The target was an RNase P subunit p30 family protein from Pentapetalae, possibly a single domain of it. Its site was formed by strands, loops and helices, and mixed hydrophobic side chains with acidic and basic ones. The binder was a 125-residue nanobody, numbered sequentially along its chain, as was the target.

Target sequence: MAFFDLNVPYSYPSQSGGKEVAVSVANKLRVKLATKAMELGYVGIAHNHSIGGVMTEKDSCTIPLLTLGSLIKAAPRLSSSVAFHRDLLGVPRSTPFRQYTRVTVKLESKAQCLGLNSGNPVLKSYDIVAVRPMNQYAFDQACTKAEVDIISIDFSNLPFRLMHPTVKAAIKRGVYFEIKYSDLLKDAEKRRQVISNAQLLVDWTKGKNLIISSGSPSVTELRGLFSLLLLLHMDLDGEDNICP

Starting nanobody: QVQLVESGGGSVQAGGSLRLSCAASGKTYSTIYYGWFRQAPGKEREGVAALNIIFGSTYYADSVKGRFTVSLDNAKNTVYLQMNSLKPEDTALYYCAAGRRYSYRVLRPEEYQYWGQGTQVTVSA

This is the structural model for those sequences.
């Protein structure tokens, strides 16, 4: 069984003020998050840039991938930890560690929904396109029309209704729903809301087309997939390359 | 730079089976799609099957659905095309391709950046 964390946050240097020191600190955090994911048995990650405002050409992908040298330098015992966890998960030791770029667009307006297509050059510069719908119209458009890979839902604060026919339409189009693990680390009330809403989605999808991701820049919030599944009462398919 | 080398082509009688292999090497760590394409003499290159390696989704041309299966061996970085119930119409030069782009048109050749040299499949009546 192979696992990916498709939501490892990335902030462009302009968001960090562009200063050399701030860029160096952010890059060290990225390396720590990547090495931790590898140590936990993940076979790949996606570096995720979130767009909360108006999309401009400055949002086009310039995310630098991490080099093997930087990963080994940061975690000298990385190889043995990877081998150990891969043996535990039944993943071949020689499986390449994969890195992808992702953009997540906060989706509110009709105009934003119309821009979610394969002709958009900003979106086309990324490997993976995700959306975070903020109202019922955006959710319905993401499920039924938008040319996207992932619908990321904040199950702790759901601003729309999950509708069975609409969810089913998204699955037929090959779209995946994302549950962020970091939402389960919040207070107990929010955790219960996340579990309740996620279980409804699991029941409707039969566990298909679901992704569990970290969604957090904190190394301490990364968890093994089996711990997440126990919290969510989810059954996984036994297939390789499953994105929980 | 991704390098792709196909193998496993050959001649077979109608109704027979073949398995094509595509060994990928180089900077394969950001590949999202592997695709199989074919080109018969005098025809345009057409998509046969594709695999999204992140989600495990598979895609097939209508002409091969139920007969062909695409798969990936992650450890060997090798893509397979299992071809069953072969027909004379399946005779073509088969190409492996690799892509790293957001796309929902994975059976279109223009969505792929790297190509192999091809392996011939011939199906006799």
């Amino acid at each position: 069984m192979a696992f990916f964390d498709l939501n490892v946050p990335y902030s462009y240097p302009s968001q960090s003020g562009g200063k050399e020191v701030a860029v160096s600190v952010a890059n060290k955090l990225r390396v720590k998050l990547a090495t931790k994911a590898m140590e936990l048995g993940y076979v790949g990650i996606a570096h995720n840039h979130s767009i909360g405002g108006v999309m401009t050409e400055k949002d086009s992908c310039t995310i630098p991938l991490l080099t093997l040298g930087s990963l080994i330098k940061a975690a000298p015992r990385l190889s043995s930890s990877v081998a150990f966890h891969r043996d535990l998960l039944g993943v071949p030791r020689s499986t390449p560690f994969r890195q992808y770029t992702r953009v997540t667009v906060k989706l509110e307006s009709k105009a934003q929904c119309l821009g979610l297509n394969s002709g958009n050059p900003v979106l086309k510069s990324y490997d993976i396109v995700a959306v975070r719908p903020m109202n019922q119209y955006a959710f319905d458009q993401a499920c039924t029309k938008a040319e996207v890979d992932i619908i990321s839902i904040d199950f702790s604060n759901l601003p729309f209704r999950l509708m069975h026919p609409t969810v089913k339409a998204a699955i037929k189009r090959g779209v995946y729903f994302e549950i962020k693990y970091s939402d389960l680390l919040k207070d107990a009330e929010k955790r219960r809301q996340v579990i309740s809403n996620a279980q409804l989605l699991v029941d409707w999808t039969k566990g298909k087309n679901l992704i569990i991701s970290s969604g957090s820049p904190s190394v301490t919030e990364l968890r093994g997939l089996f711990s997440l599944l126990l919290l969510l009462h989810m059954d996984l398919d036994g297939e390789d390359n499953i994105c929980p | 730079q991704v390098q792709l080398v196909e193998s496993g082509g050959g001649s077979v009688q109608a109704g027979g089976s073949l398995r094509l292999s595509c060994a990928a090497s180089g900077k394969t760590y950001s590949t999202i799609y592997y695709g199989w394409f074919r080109q018969a003499p005098g025809k345009e290159r057409e998509g046969v099957a594709a695999l999204n390696i992140i989600f495990g989704s598979t895609y097939y041309a209508d002409s091969v659905k139920g007969r062909f299966t695409v798969s990936l061996d992650n450890a060997k970085n090798t893509v397979y095309l299992q071809m069953n119930s072969l027909k004379p119409e399946d005779t073509a030069l088969y190409y492996c391709a690799a892509g790293r782009r957001y796309s929902y048109r994975v059976l279109r050749p223009e969505e792929y950046q790297y190509w192999g040299q091809g392996t011939q499949v011939t199906v006799s009546a």

All structures and outcomes below came from a structural model and remain unverified predictions. Each variant was built on, and compared with, the best design so far, termed the reference. Edited residues belong to the binder, and the partners they touched to the target.

The first variant, p.Arg101Tyr + p.Tyr102Phe, altered CDR3. Arg101 had only grazed Tyr126 and Asp127, whereas Tyr102 lay against Ser118, Val129, Glu147 and Asp149 and hydrogen-bonded to the backbones of Tyr126 and Glu147. Predicted affinity decreased sharply. The model found no reliable placement for the binder, leaving the cause unresolved.

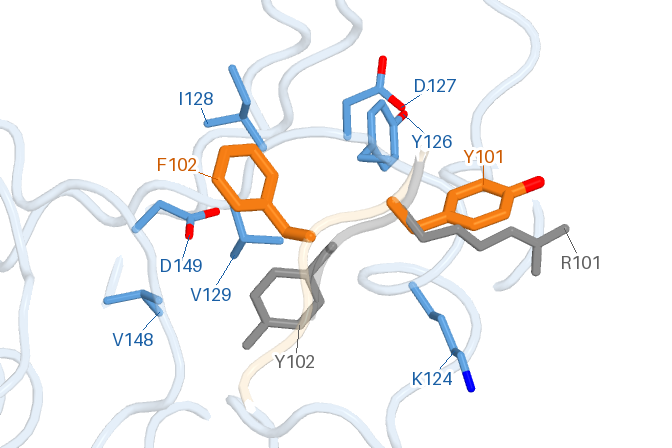
Edits p.Arg101Tyr + p.Tyr102Phe overlaid on the reference pose near target Tyr126, Asp127 and Asp149, with old side chains gray, new ones orange and target residues blue. The close-ups each come from a single predicted structure, whose polar contacts are dashed; the text counts only contacts that most of the models share.

In p.Tyr29Lys + p.Ile54Tyr + p.Arg101Leu, the peripheral Arg101 was replaced along with Tyr29, which met Leu65 and the Gln99 backbone, and Ile54, which nestled among Leu6, Tyr100 and Ile128. The modelled interface deteriorated severely. No dependable pose emerged; tyrosine may have been too bulky for the isoleucine's niche.

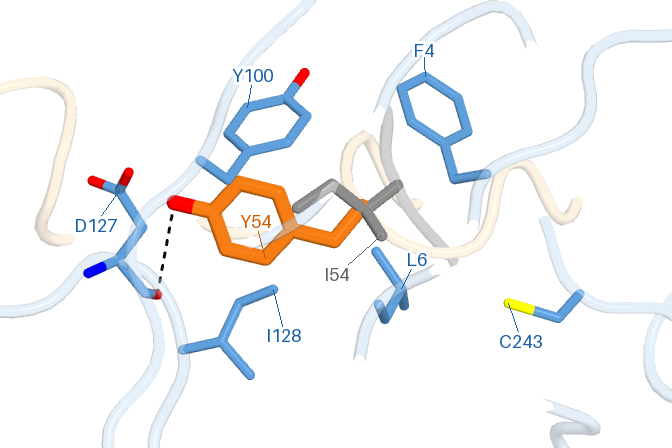
Edit p.Ile54Tyr near target Leu6, Tyr100 and Ile128.

The variant p.Gly56His + p.Tyr102Phe changed a glycine without steady contacts and removed the hydroxyl from Tyr102, the neighbour of Val129 and Glu147. A predicted loss followed. His56 found no partner, while Phe102 touched Asp149 and paired with the Asp127 backbone but lacked the bond to Glu147, suggesting that the hydroxyl had helped seat the ring.

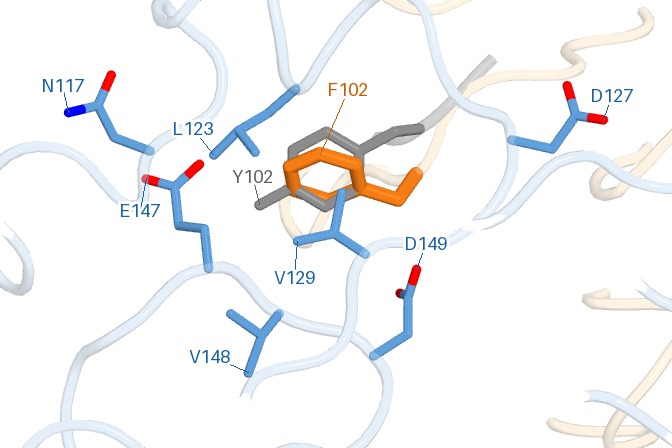
Edit p.Tyr102Phe near target Asp127, Glu147 and Asp149.

With p.Ser30Thr + p.Tyr104Glu, the edits fell on a serine that brushed Gln99 and Tyr100 and a tyrosine resting on Glu147. The modelled interaction became weaker. Thr30 remained marginal, but Glu104 put a negative charge beside target Glu147, probably causing repulsion, and binder Tyr102 lost its backbone bond to Tyr126.

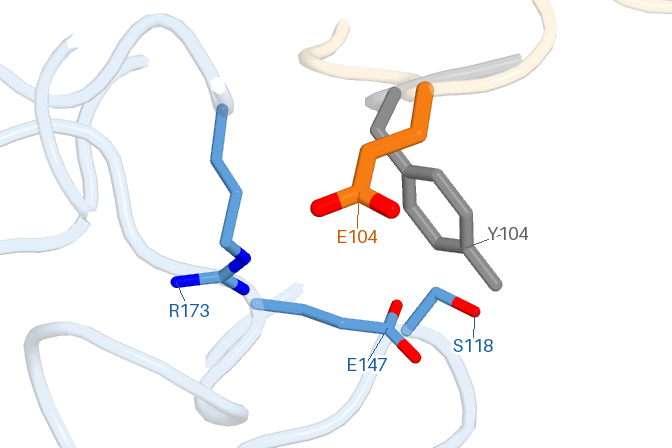
Edit p.Tyr104Glu near target Ser118, Glu147 and Arg173.

The pair p.Ser57Asn + p.Tyr104Phe replaced a serine in faint contact with Tyr176 and the same tyrosine on Glu147. Predicted affinity increased, and this variant became the reference. Asn57 hydrogen-bonded to the Gly174 backbone, and Phe104 covered Val148 as well as Glu147. Either the added polar bond or the wider nonpolar contact could have been responsible.

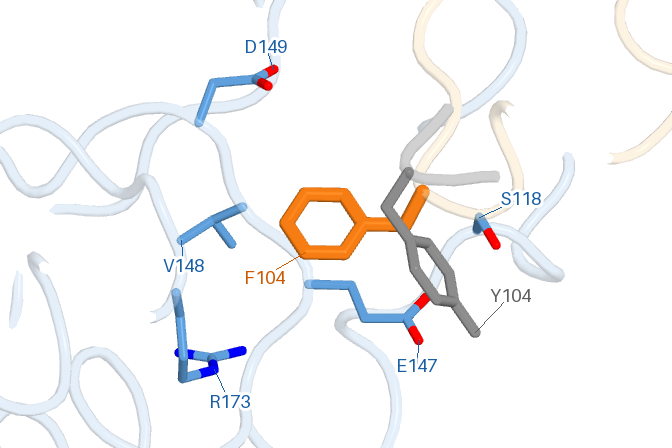
Edit p.Tyr104Phe near target Glu147 and Val148.

Next came p.Tyr33Thr + p.Ile53Met + p.Tyr102Phe. Tyr33 had skimmed Asp149, and Ile53 had skimmed Arg98 and Tyr100, while Tyr102 now also reached Leu123, Lys124 and Asp127. The modelled interface deteriorated. The pose shifted, with Phe102 moving onto Ile128, Asp149, Ile150 and Tyr176, and binder Ile54 leaving Leu6 and Ile128. Thr33 and Met53 contributed little contact. Without its hydroxyl, the ring may have been freer to drift toward hydrophobic neighbours.

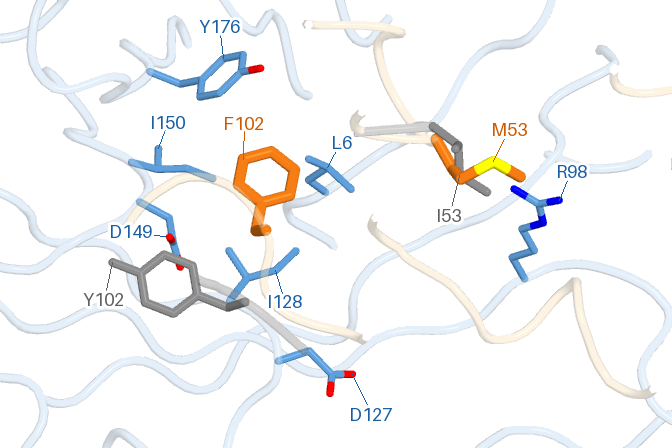
Edits p.Ile53Met + p.Tyr102Phe near target Arg98, Ile128 and Tyr176, with the old binder overlaid on the new pose.

In p.Tyr29Phe + p.Thr31Val + p.Phe104Pro, the outgoing Tyr29 lay on Pro96, Thr31 made a backbone hydrogen bond to Tyr100, and Phe104 spanned Glu147 and Val148. The result was a predicted loss. Neither Phe29 nor Val31 held a steady contact, and Pro104 retained only Glu147. Proline, small and lacking a backbone NH, plausibly made a poor substitute for the aromatic ring.

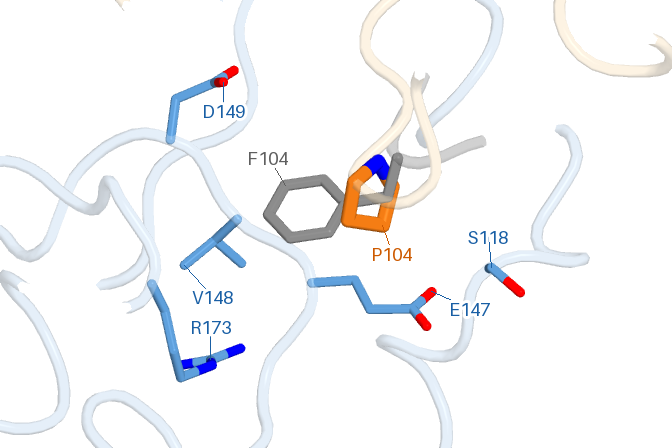
Edit p.Phe104Pro near target Glu147 and Val148.

The combination p.Ile53Val + p.Ile54Phe + p.Arg105Phe involved the lightly engaged Ile53, the Ile54 set among Leu6, Tyr100 and Ile128, and an arginine salt-bridged to Glu147. The modelled interaction became much weaker. The binder could not be placed with confidence, so crowding at position 54 and removal of the charge pair both remained possible explanations.

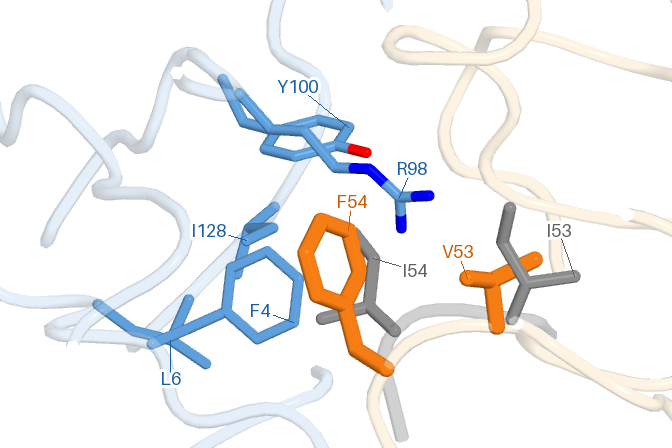
Edits p.Ile53Val + p.Ile54Phe near target Leu6, Arg98, Tyr100 and Ile128.

Two earlier edits were combined in p.Thr31Val + p.Ile53Val, replacing the threonine bonded to Tyr100 and the isoleucine at the edge of Arg98 and Tyr100. The modelled interface improved, and both edits were carried forward. Val31 had no lasting partner and Val53 scarcely met Arg98, so their own contacts did not explain the gain. Elsewhere, binder Phe104 acquired a backbone hydrogen bond to Ser118.

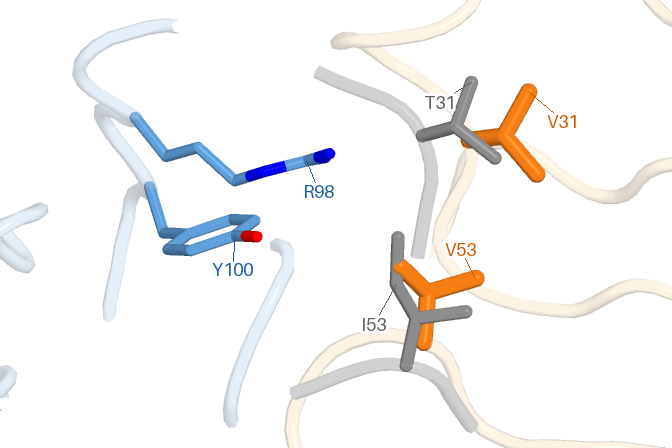
Edits p.Thr31Val + p.Ile53Val near target Arg98 and Tyr100.

The variant p.Gly26Lys + p.Asn57Gln + p.Tyr102Gln changed an unengaged glycine, the asparagine bonded to Gly174, and the tyrosine lodged among Ser118, Leu123, Lys124, Val129 and Glu147. Predicted affinity decreased substantially. Lys26 made no steady contact, and the longer Gln57 lost the Gly174 bond. Gln102 hydrogen-bonded to Asp149 and kept Val129 but relinquished the other packing, suggesting that polarity could not replace a broad ring.

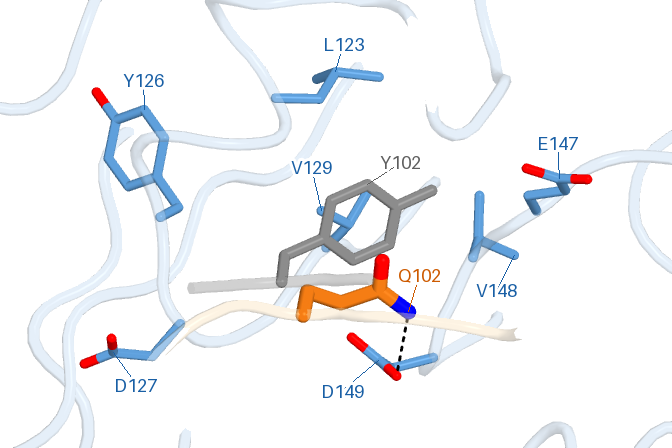
Edit p.Tyr102Gln near target Val129, Glu147 and Asp149.

In p.Gly26Ile + p.Ile54Met + p.Phe104Gln, Gly26 again had no partner, Ile54 touched Tyr100 and Ile128, and Phe104 engaged Ser118, Glu147 and Val148. A large predicted loss ensued. Ile26 stayed unengaged and Met54 kept the same neighbours, while Gln104 remained on Glu147 and bonded to the Val148 backbone but lost Ser118. Reduced nonpolar cover at 104, or methionine's flexibility at 54, may have been costly.

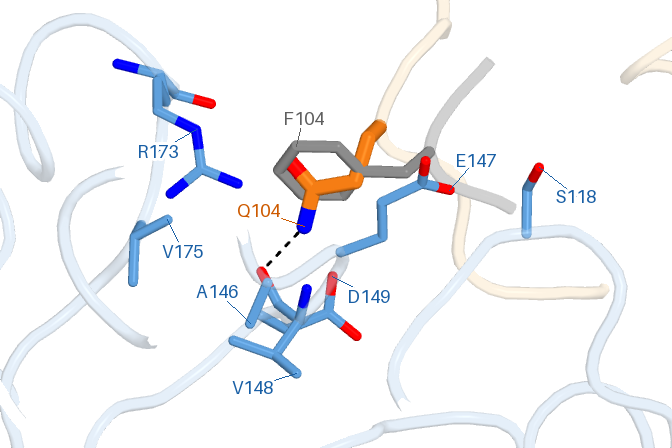
Edit p.Phe104Gln near target Ser118, Glu147 and Val148.

The set p.Tyr29Asp + p.Asn52Arg + p.Arg101Leu addressed loosely engaged residues: Tyr29 grazed Arg98, Asn52 had no steady partner, and Arg101 brushed Lys124, Tyr126 and Asp127. The modelled interaction became stronger, making this the new reference. Asp29 formed a backbone hydrogen bond to Arg98, Arg52 salt-bridged Asp149, and Leu101 leaned on Lys124. Binder Tyr102 gained bonds to Asp149 while leaving Ser118 and Leu123. Better charge matching was a likely contributor, although no edit was isolated.

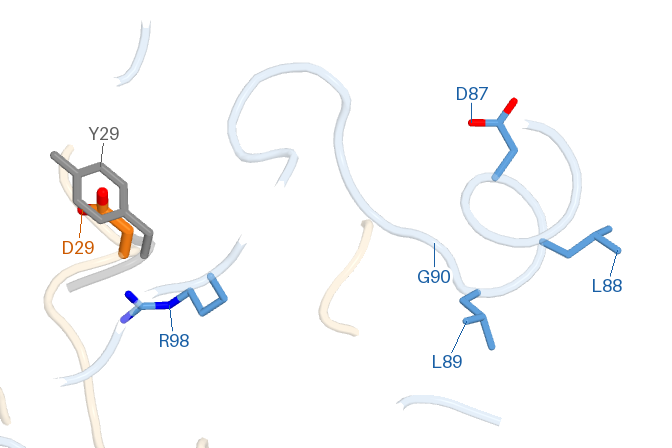
Edit p.Tyr29Asp near target Gly90 and Arg98.

With p.Arg105Lys + p.Gln113Asp, an arginine that both lay against Glu147 and salt-bridged it was exchanged alongside a glutamine without steady contacts. Predicted affinity decreased. Lys105 preserved the salt bridge but not the packing, and Asp113 found no partner. Binder Phe104 also lost Ser118, Arg173 and Val175, hinting that arginine's flat guanidinium group had helped position the loop.

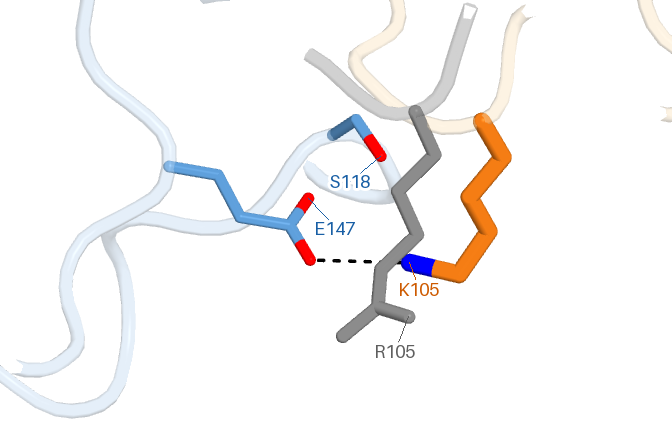
Edit p.Arg105Lys near target Ser118 and Glu147.

The variant p.Ser30Asn + p.Ile32Glu + p.Phe104Leu replaced a serine just reaching Arg98, an isoleucine on Asp127, and the phenylalanine that bonded to Ser118 and covered Glu147, Val148, Arg173 and Val175. The modelled interface deteriorated. Asn30 was unengaged, Glu32 brought like charge close to Asp127, and Leu104 no longer reached Arg173 or Val175. Both repulsion and the smaller side chain probably mattered.

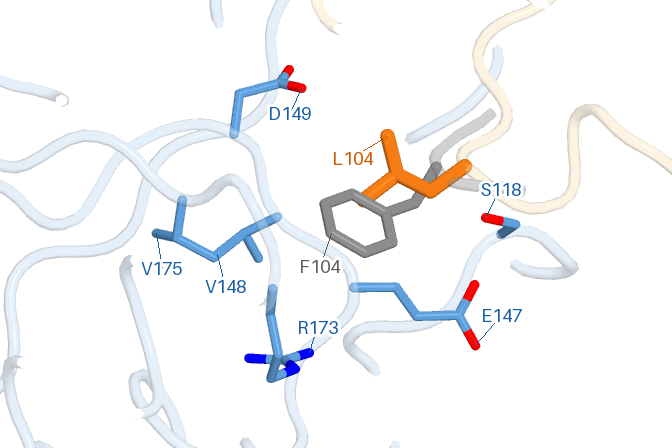
Edit p.Phe104Leu near target Val148, Arg173 and Val175.

The best design overall therefore carried p.Tyr29Asp + p.Thr31Val + p.Asn52Arg + p.Ile53Val + p.Ser57Asn + p.Arg101Leu + p.Tyr104Phe. It represented a large predicted gain over the start, and its interface was modelled with confidence.

Final nanobody: QVQLVESGGGSVQAGGSLRLSCAASGKTDSVIYYGWFRQAPGKEREGVAALRVIFGNTYYADSVKGRFTVSLDNAKNTVYLQMNSLKPEDTALYYCAAGRLYSFRVLRPEEYQYWGQGTQVTVSA

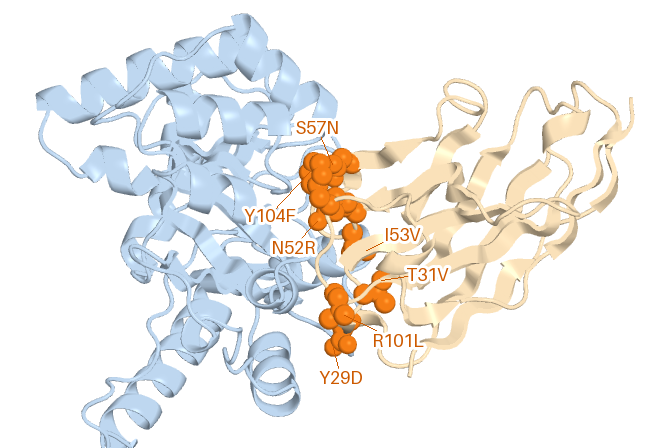
The final complex, with the target pale blue, the binder pale orange and side chains differing from the start as orange spheres.

Taken together, the predictions favored a hydrophobic CDR2 core, with binder Ile54 against target Leu6, Tyr100 and Ile128, and the never-edited Phe55 against Leu6, Ile150, Tyr176 and Ile211. In CDR3 they favored tyrosine at 102, combining ring packing with hydrogen bonds to target Glu147 and Asp149, and phenylalanine at 104, spanning target Val148, Arg173 and Val175. Around these, the preferred binder had arginines at 52 and 105 facing target Asp149 and Glu147, asparagine at 57 for the Gly174 backbone, leucine at 101 on Lys124, and aspartate at 29 near Arg98. Because edits always came in groups, these individual preferences remained inferences. The predictions argued against aromatics or methionine at binder position 54, replacing Tyr102, non-aromatic residues at 104, and acidic side chains beside target Asp127 or Glu147.